# Nanobody mutations against a polymerase nucleotidyl transferase domain-containing protein

The target is a polymerase nucleotidyl transferase domain-containing protein, or possibly one domain of it.

Target sequence: MKLIKPEEHLAIAEFKQKIIDKFGRAEVTIFGSKARGNENVYSDIDLLVLLEGEVNNSIEEEIFDLGFEVELKYDVILGIVIYSKKFWNSSGKLLPLYNNISREGIIVQ

Starting nanobody binder, numbered sequentially rather than by an antibody scheme: QLQLVESGGGLVQAGGSMRLSCAASRNVADFDMGWHRQAPGKQRELVAKIYGTKPKYADSVKGRFTISRDNTKNTVYLQMNSLKVEDTAVYYCAAWDSRLGESYWGQGTQVTVSS

Backbone model:
Amino acid sequence: MKLIKPEEHLAIAEFKQKIIDKFGRAEVTIFGSKARGNENVYSDIDLLVLLEGEVNNSIEEEIFDLGFEVELKYDVILGIVIYSKKFWNSSGKLLPLYNNISREGIIVQ
Amino acid sequence: QLQLVESGGGLVQAGGSMRLSCAASRNVADFDMGWHRQAPGKQRELVAKIYGTKPKYADSVKGRFTISRDNTKNTVYLQMNSLKVEDTAVYYCAAWDSRLGESYWGQGTQVTVSS
């Protein structure tokens, strides 16, 4: 939270809104070094995107395209992970990433 | 882990061409790959990314640079044409593992464009 600059907060908010506009309901959570407050000049803004619907390669590419637009506009680096909410709350619980995000993730309002 | 090693940098005259390579230490077919650069006194900036087979470019390089990948060689390339002095920077290869939420960075290769 301390490592998230005002411009970075704007970038994250715009990214979430672009996803909602295109796909409907979505949950976006900050994780990784930005959530932990670890110091790294080159740290990505790592984001988990949970979609209500099914996730396939086409949907992933669309979300990466939206992320790329935000990266260029705000001069930020986004690391994007995408899952369906259904998968995340079932088989996804077996992923090491699930434990990390549950412990230290910051849900984007 | 994953190691990324850039090569192909050096000195080139403005208007010239150069090709950068990024060799990965293991299979990266499922990774999103990219190139970033950092000029002296500036922040590292995005140059190009490739998601699967879909390339994307920063506006400043669009039409001049081409990112590509050869998964049989675990290698990503950046073909740079019509080079300008403002393209002078250290160029970094990056990989994103979207399943594990992990990024990997190379050590960088210097590109210097002289007028």
């Amino acid at each position: 939270m301390k490592l998230i600059k005002p411009e970075e907060h704007l970038a994250i908010a715009e990214f979430k809104q672009k996803i909602i506009d295109k796909f409907g309901r979505a949950e976006v959570t900050i994780f990784g070094s930005k959530a932990r407050g670890n110091e790294n000049v080159y740290s990505d803004i790592d984001l988990l995107v949970l979609l209500e619907g099914e996730v396939n390669n086409s949907i992933e590419e669309e979300i990466f395209d939206l992320g790329f637009e935000v990266e260029l506009k705000y001069d930020v680096i986004l690391g994007i992970v995408i899952y369906s909410k259904k998968f995340w709350n079932s088989s996804g619980k077996l992923l090491p990433l699930y434990n990390n995000i549950s412990r230290e993730g910051i849900i984007v309002q | 882990q994953l190691q990324l090693v850039e090569s192909g940098g050096g000195l080139v005259q403005a208007g010239g061409s150069m090709r950068l390579s990024c060799a990965a230490s293991r299979n990266v077919a499922d990774f999103d790959m990219g190139w970033h650069r950092q000029a002296p006194g500036k922040q590292r900036e995005l140059v190009a990314k490739i998601y699967g087979t879909k390339p994307k470019y920063a506006d400043s390089v669009k039409g001049r640079f081409t990112i590509s990948r050869d998964n049989t060689k675990n290698t990503v390339y950046l073909q740079m044409n019509s080079l300008k002095v403002e393209d002078t920077a250290v160029y970094y290869c990056a990989a994103w593992d979207s399943r594990l939420g992990e990024s990997y960075w190379g050590q960088g290769t210097q590109v210097t464009v002289s007028s």

All structures and binding outcomes below are computational predictions, not measurements.

## 1. K56N

Binder K56, in CDR2, forms a salt bridge with target D65 and lies against target F68. K56N is expected to reduce affinity greatly, so the starting design remains the parent sequence. The asparagine still meets F68 but offers D65 only a hydrogen bond, and binder W96 loses its hydrogen bond to the backbone of target I80. Giving up a charge pair with nothing in return probably contributes to the loss.

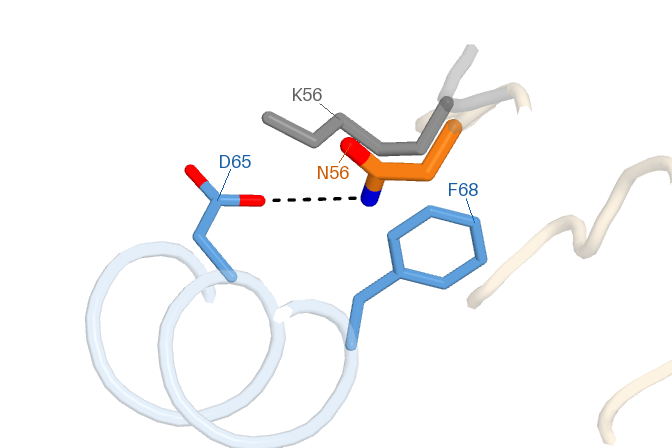
K56N beside target D65 and F68, with the old side chain in gray, the new one in orange and target residues in blue. These views use one predicted model apiece and draw its polar contacts as dashes; only those that persist from model to model count as bonds in the text.

## 2. G52R

Binder G52, also in CDR2, has no lasting contact with the target. With G52R, predicted binding is much stronger, and this mutant becomes the parent sequence. The arginine rests against target N57, hydrogen-bonds to it and forms a salt bridge with target E60. Neighboring binder Y51 gains a hydrogen bond to E60 and packing against target E60 and E61. A long, positive side chain appears to suit this acidic helical surface.

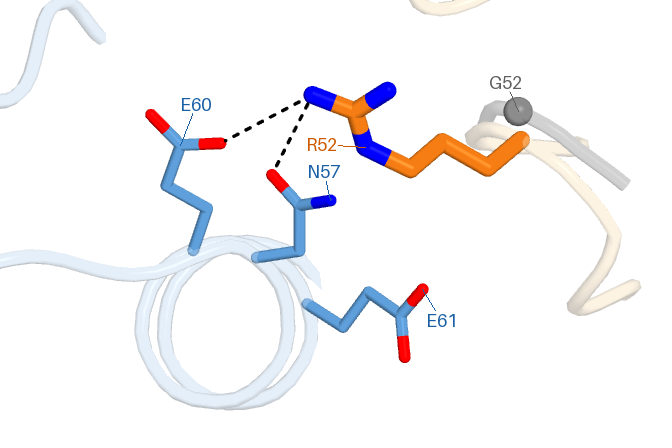
G52R with target N57, E60 and E61.

## 3. K56Y and A58R

This mutant replaces binder K56, the partner of target D65 and F68, and CDR2 residue A58, which grazes target F68 and L72. The pair is disfavored by the calculation and is dropped. Y56 contacts both former partners but trades the salt bridge for a hydrogen bond, while R58 only skims the surface. Binder L46 also loses its packing against target E71 and L72. The added arginine seems too loosely engaged to make up for these losses.

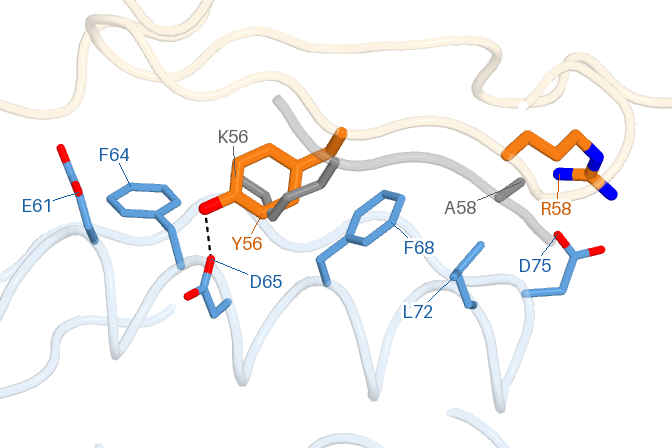
K56Y and A58R among target residues including D65, F68, L72 and D75.

## 4. R52G and K56L

R52G removes the binder arginine that engages target N57 and E60, while K56L replaces the lysine at target D65 and F68. Predicted binding is far weaker, and the parent sequence stands. G52 makes no stable contact, L56 keeps only F68, and binder Y51 loses its hydrogen bond to E60. The likely cause is the loss of charge pairing at both sites, though their shares cannot be separated.

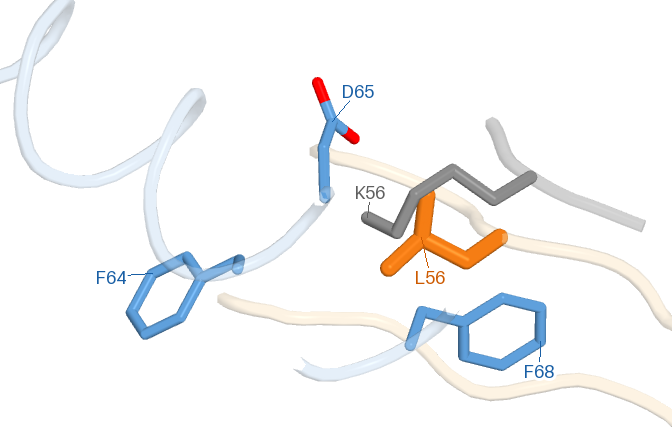
K56L near target F64, D65 and F68.

## 5. K56Y and R99W

K56Y again replaces the binder's partner for target D65, now alongside R99W in CDR3, where the binder backbone hydrogen-bonds to target Y83. The calculation strongly disfavors this mutant, and neither mutation is kept. Y56 has a hydrogen bond to D65 in place of the salt bridge. W99 gives up the Y83 bond and settles against target L95 and P96. The new nonpolar packing apparently fails to repay the polar interactions lost.

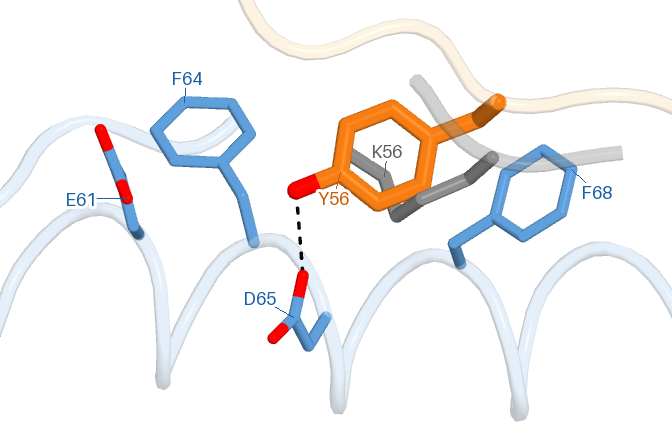
K56Y with target E61, F64, D65 and F68.

## 6. W96F and R99M

Both mutations lie in CDR3. Binder W96 contacts target D46, F64, G79 and I80 and hydrogen-bonds to the I80 backbone, while binder R99 bonds to target Y83. Predicted binding is essentially unchanged, and the parent sequence is retained. F96 sits on target G79, I80 and V81 without a hydrogen bond, and M99 preserves the backbone bond to Y83. This suggests that aromatic packing can suffice at 96, and that the Y83 bond does not need arginine.

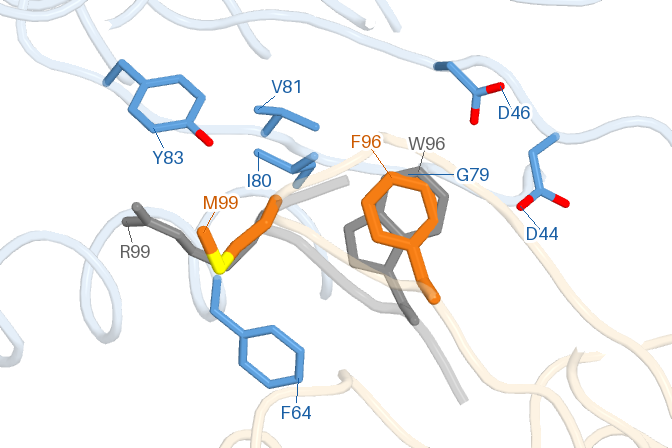
W96F and R99M among target residues including D46, G79, I80, V81 and Y83.

## 7. Y51F and G101H

Binder Y51 hydrogen-bonds to target E60 and lies along E60, E61 and F64, whereas G101 in CDR3 only brushes target F31 and V81. The calculation has no clear preference for or against this mutant, so it is not adopted. F51 keeps the packing without the hydrogen bond. H101 reaches target F31 and L97, but binder R99 loses its bond to target Y83. Either the tyrosine hydroxyl matters little or gains and losses cancel.

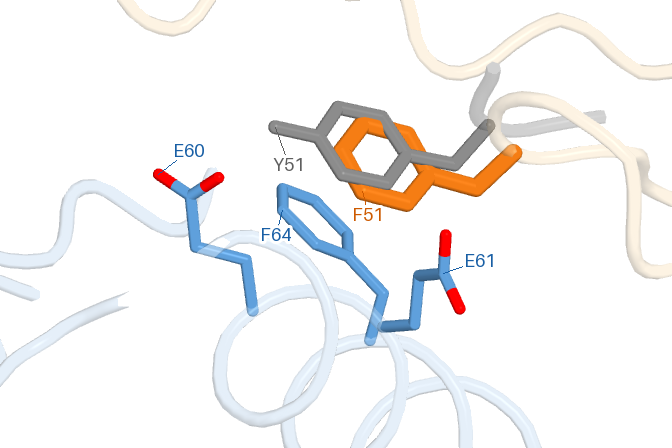
Y51F beside target E60, E61 and F64.

## 8. K56V

K56V puts a short, branched side chain where the binder lysine meets target D65 and F68. This is expected to reduce affinity sharply, and the parent sequence keeps its lysine. Valine touches F68 but not D65, and binder L46, K49 and Y51 each lose some packing. As the mutation stands alone, it suggests that nonpolar contact with F68 is a poor substitute for engaging the aspartate.

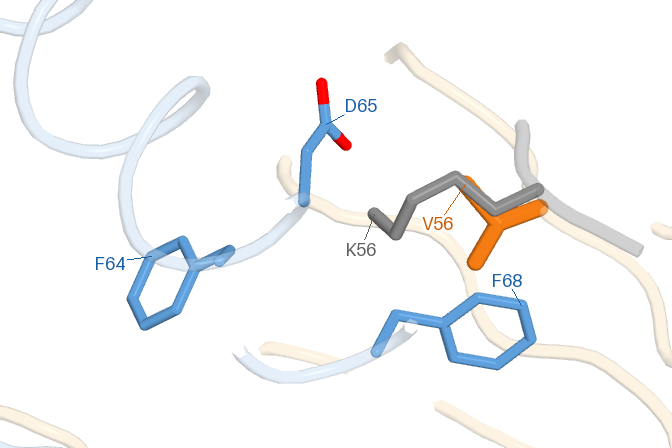
K56V with target F64, D65 and F68.

## 9. K56H and R99W

Histidine replaces binder K56, which pairs with target D65, and tryptophan replaces binder R99, whose backbone bonds to target Y83. Predicted binding is weaker, and the mutant is set aside. H56 hydrogen-bonds to D65 and still contacts target F68. This time W99 keeps the Y83 bond and leans on target Y83 and L95. Histidine is mostly uncharged at neutral pH, so the missing salt bridge is a plausible cause, though it is not isolated.

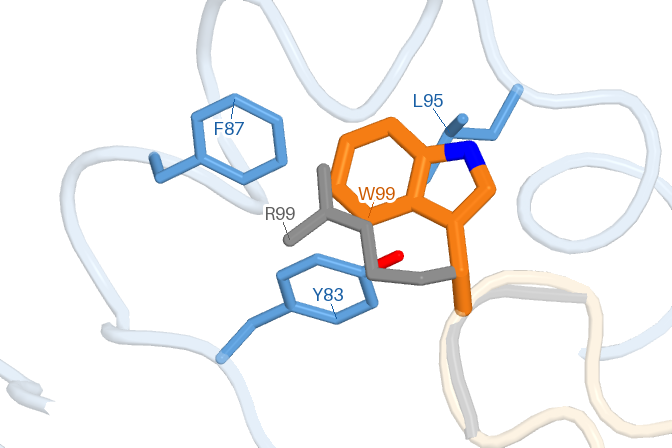
R99W near target Y83, F87 and L95.

## 10. R52W and K56N

These mutations remove positive charge from CDR2 at R52, which engages target N57 and E60, and at K56, which engages target D65 and F68. The mutant is heavily disfavored by the calculation and goes no further. The model cannot place it reliably on the target, so no new contacts can be described. A poorer charge match to the acidic helix is one possible explanation.

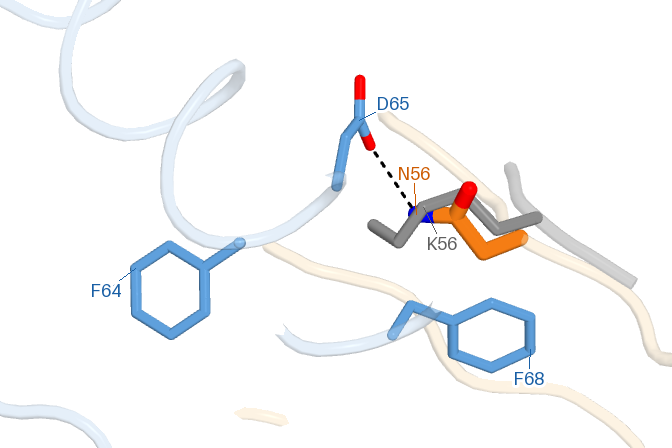
K56N alongside target F64, D65 and F68.

## 11. K49Y

Binder K49, in CDR2, lies against target F68 and forms a salt bridge with target E71. K49Y makes predicted binding much weaker, leaving the parent sequence as it is. No dependable bound arrangement emerges, so the reason is uncertain. Tyrosine cannot form the charge pair, and its ring may be too bulky for the space beside F68.

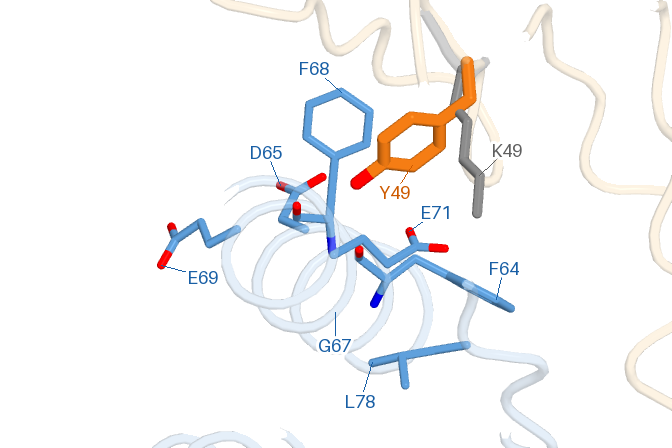
K49Y overlaid on the parent sequence's pose, with target residues including F64, F68, E71 and L78.

## 12. R52L and S98W

R52L replaces the binder arginine at target N57 and E60, and S98W enlarges a CDR3 serine that touches target F64. Affinity is expected to stay about level, and the pair is not carried forward. L52 contacts target N57 and E61 without polar bonds, while W98 spreads over target E60, F64, I82 and Y83. The broader packing may offset the lost salt bridge, or leucine may itself serve adequately at 52.

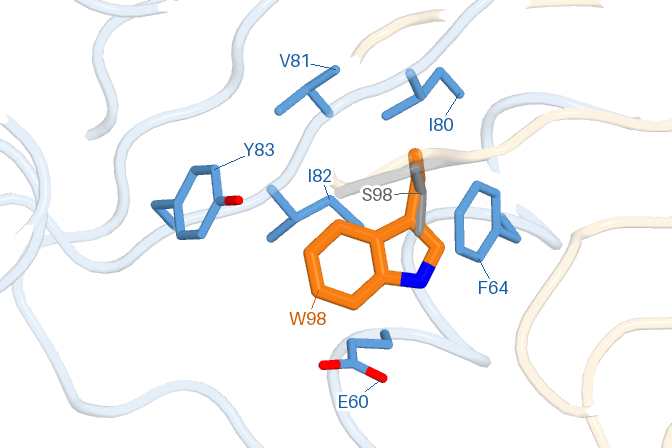
S98W among target residues including E60, F64, I82 and Y83.

## 13. Y57F

Binder Y57, in CDR2, makes only glancing contact with target F68 and L72. Y57F is neither favored nor disfavored by the calculation, and the parent sequence stays. Phenylalanine is just as peripheral, which suggests that the hydroxyl contributes little to the interface.

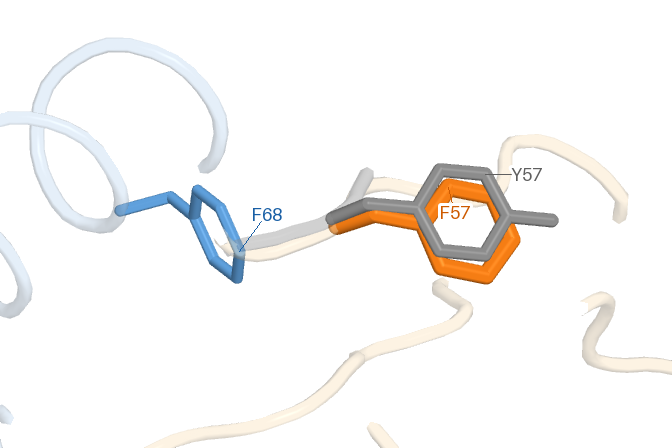
Y57F with target F68.

## 14. G101M

G101M adds a long, nonpolar side chain to a CDR3 position at the fringe of target F31 and V81. It is expected to reduce affinity and is discarded. Methionine reaches target F31 and L97, but the backbone bond from binder R99 to target Y83 disappears. The mutant containing G101H makes the same exchange with no predicted penalty, so these contacts alone do not explain the result.

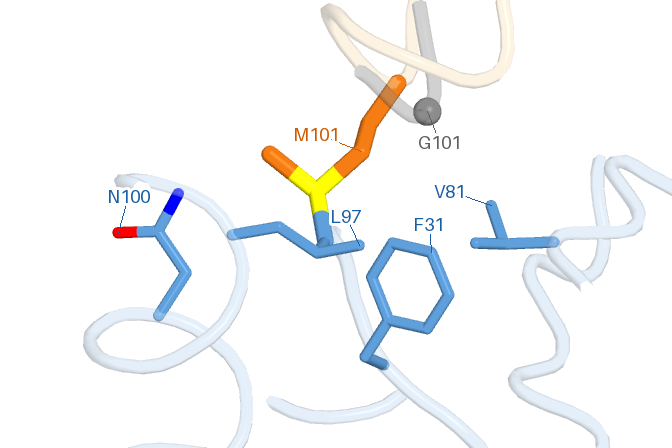
G101M near target F31, V81, L97 and N100.

## 15. R52E and G101T

R52E reverses the binder charge facing target N57 and E60, and G101T replaces the binder glycine near target F31 and V81. Predicted binding is far weaker, so the parent sequence is unchanged. The modelled complex is too uncertain to assign contacts. Repulsion between the new glutamate and target E60 and E61 is plausible, but the threonine may also contribute.

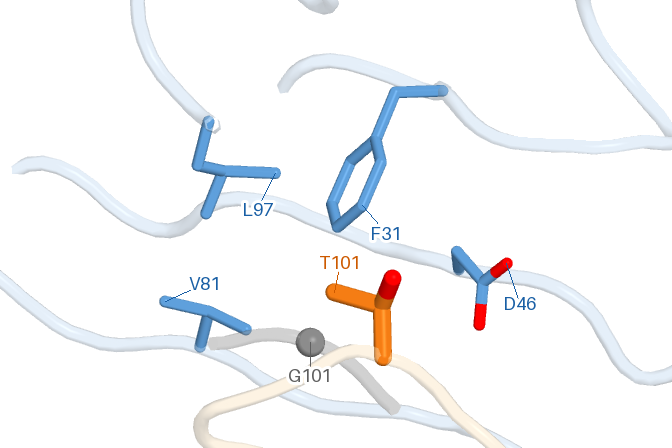
G101T with target F31, D46, V81 and L97.

## 16. K56N and S103R

K56N replaces the binder lysine at target D65 and F68, while S103R lengthens a CDR3 residue that scarcely reaches target D44. Together they are expected to enhance affinity, and the mutant becomes the parent sequence. N56 hydrogen-bonds to D65 and keeps F68. R103 forms a salt bridge with D44, lies against target D44 and I77, and hydrogen-bonds to the backbone of target L78. Since K56N alone is disfavored in the starting design, these new contacts may outweigh a cost at 56, but neither mutation is tested singly in this background.

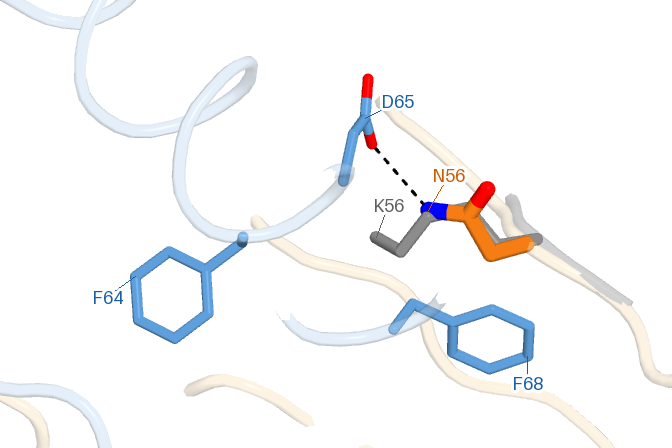
K56N next to target F64, D65 and F68.

## The final design and what the target favors

The best design carries G52R, K56N and S103R. Its predicted binding is much stronger than that of the starting nanobody, and its interface is modelled with confidence.

Final sequence: QLQLVESGGGLVQAGGSMRLSCAASRNVADFDMGWHRQAPGKQRELVAKIYRTKPNYADSVKGRFTISRDNTKNTVYLQMNSLKVEDTAVYYCAAWDSRLGERYWGQGTQVTVSS

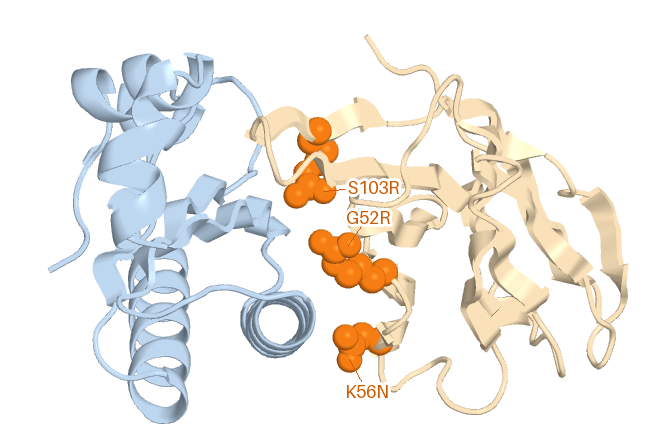
The whole final complex, with the target in pale blue, the binder in pale orange and the side chains changed by G52R, K56N and S103R as orange spheres.

Along the target's acidic helical face, the predictions favor a positively charged CDR2. Binder K49 pairs with target E71, R52 with target E60, and K54 with target D65. Arginine at 52 is the only gain traced to a single mutation, although leucine is tolerated there alongside S98W. An aromatic ring at binder 51 covers target F64, and framework L46 meets target F68 and L72. At binder 56, the calculation favors lysine facing D65, or asparagine when accompanied by S103R.

On the target's strands and nearby loops, the favored design uses CDR3. It places an aromatic residue at 96 over target G79 to V81, the backbone of 99 against target Y83, and arginine at 103 beside target D44. Framework W105 adds packing on target I77.

The predictions argue against tyrosine at binder 49, glycine at 52, valine at 56 and methionine at 101. Glutamate or tryptophan at 52, leucine, tyrosine or histidine at 56, and tryptophan at 99 are also disfavored, though only tested in pairs. Overall, the calculation favors keeping the aromatic packing while matching the target's acidic residues with long, basic side chains.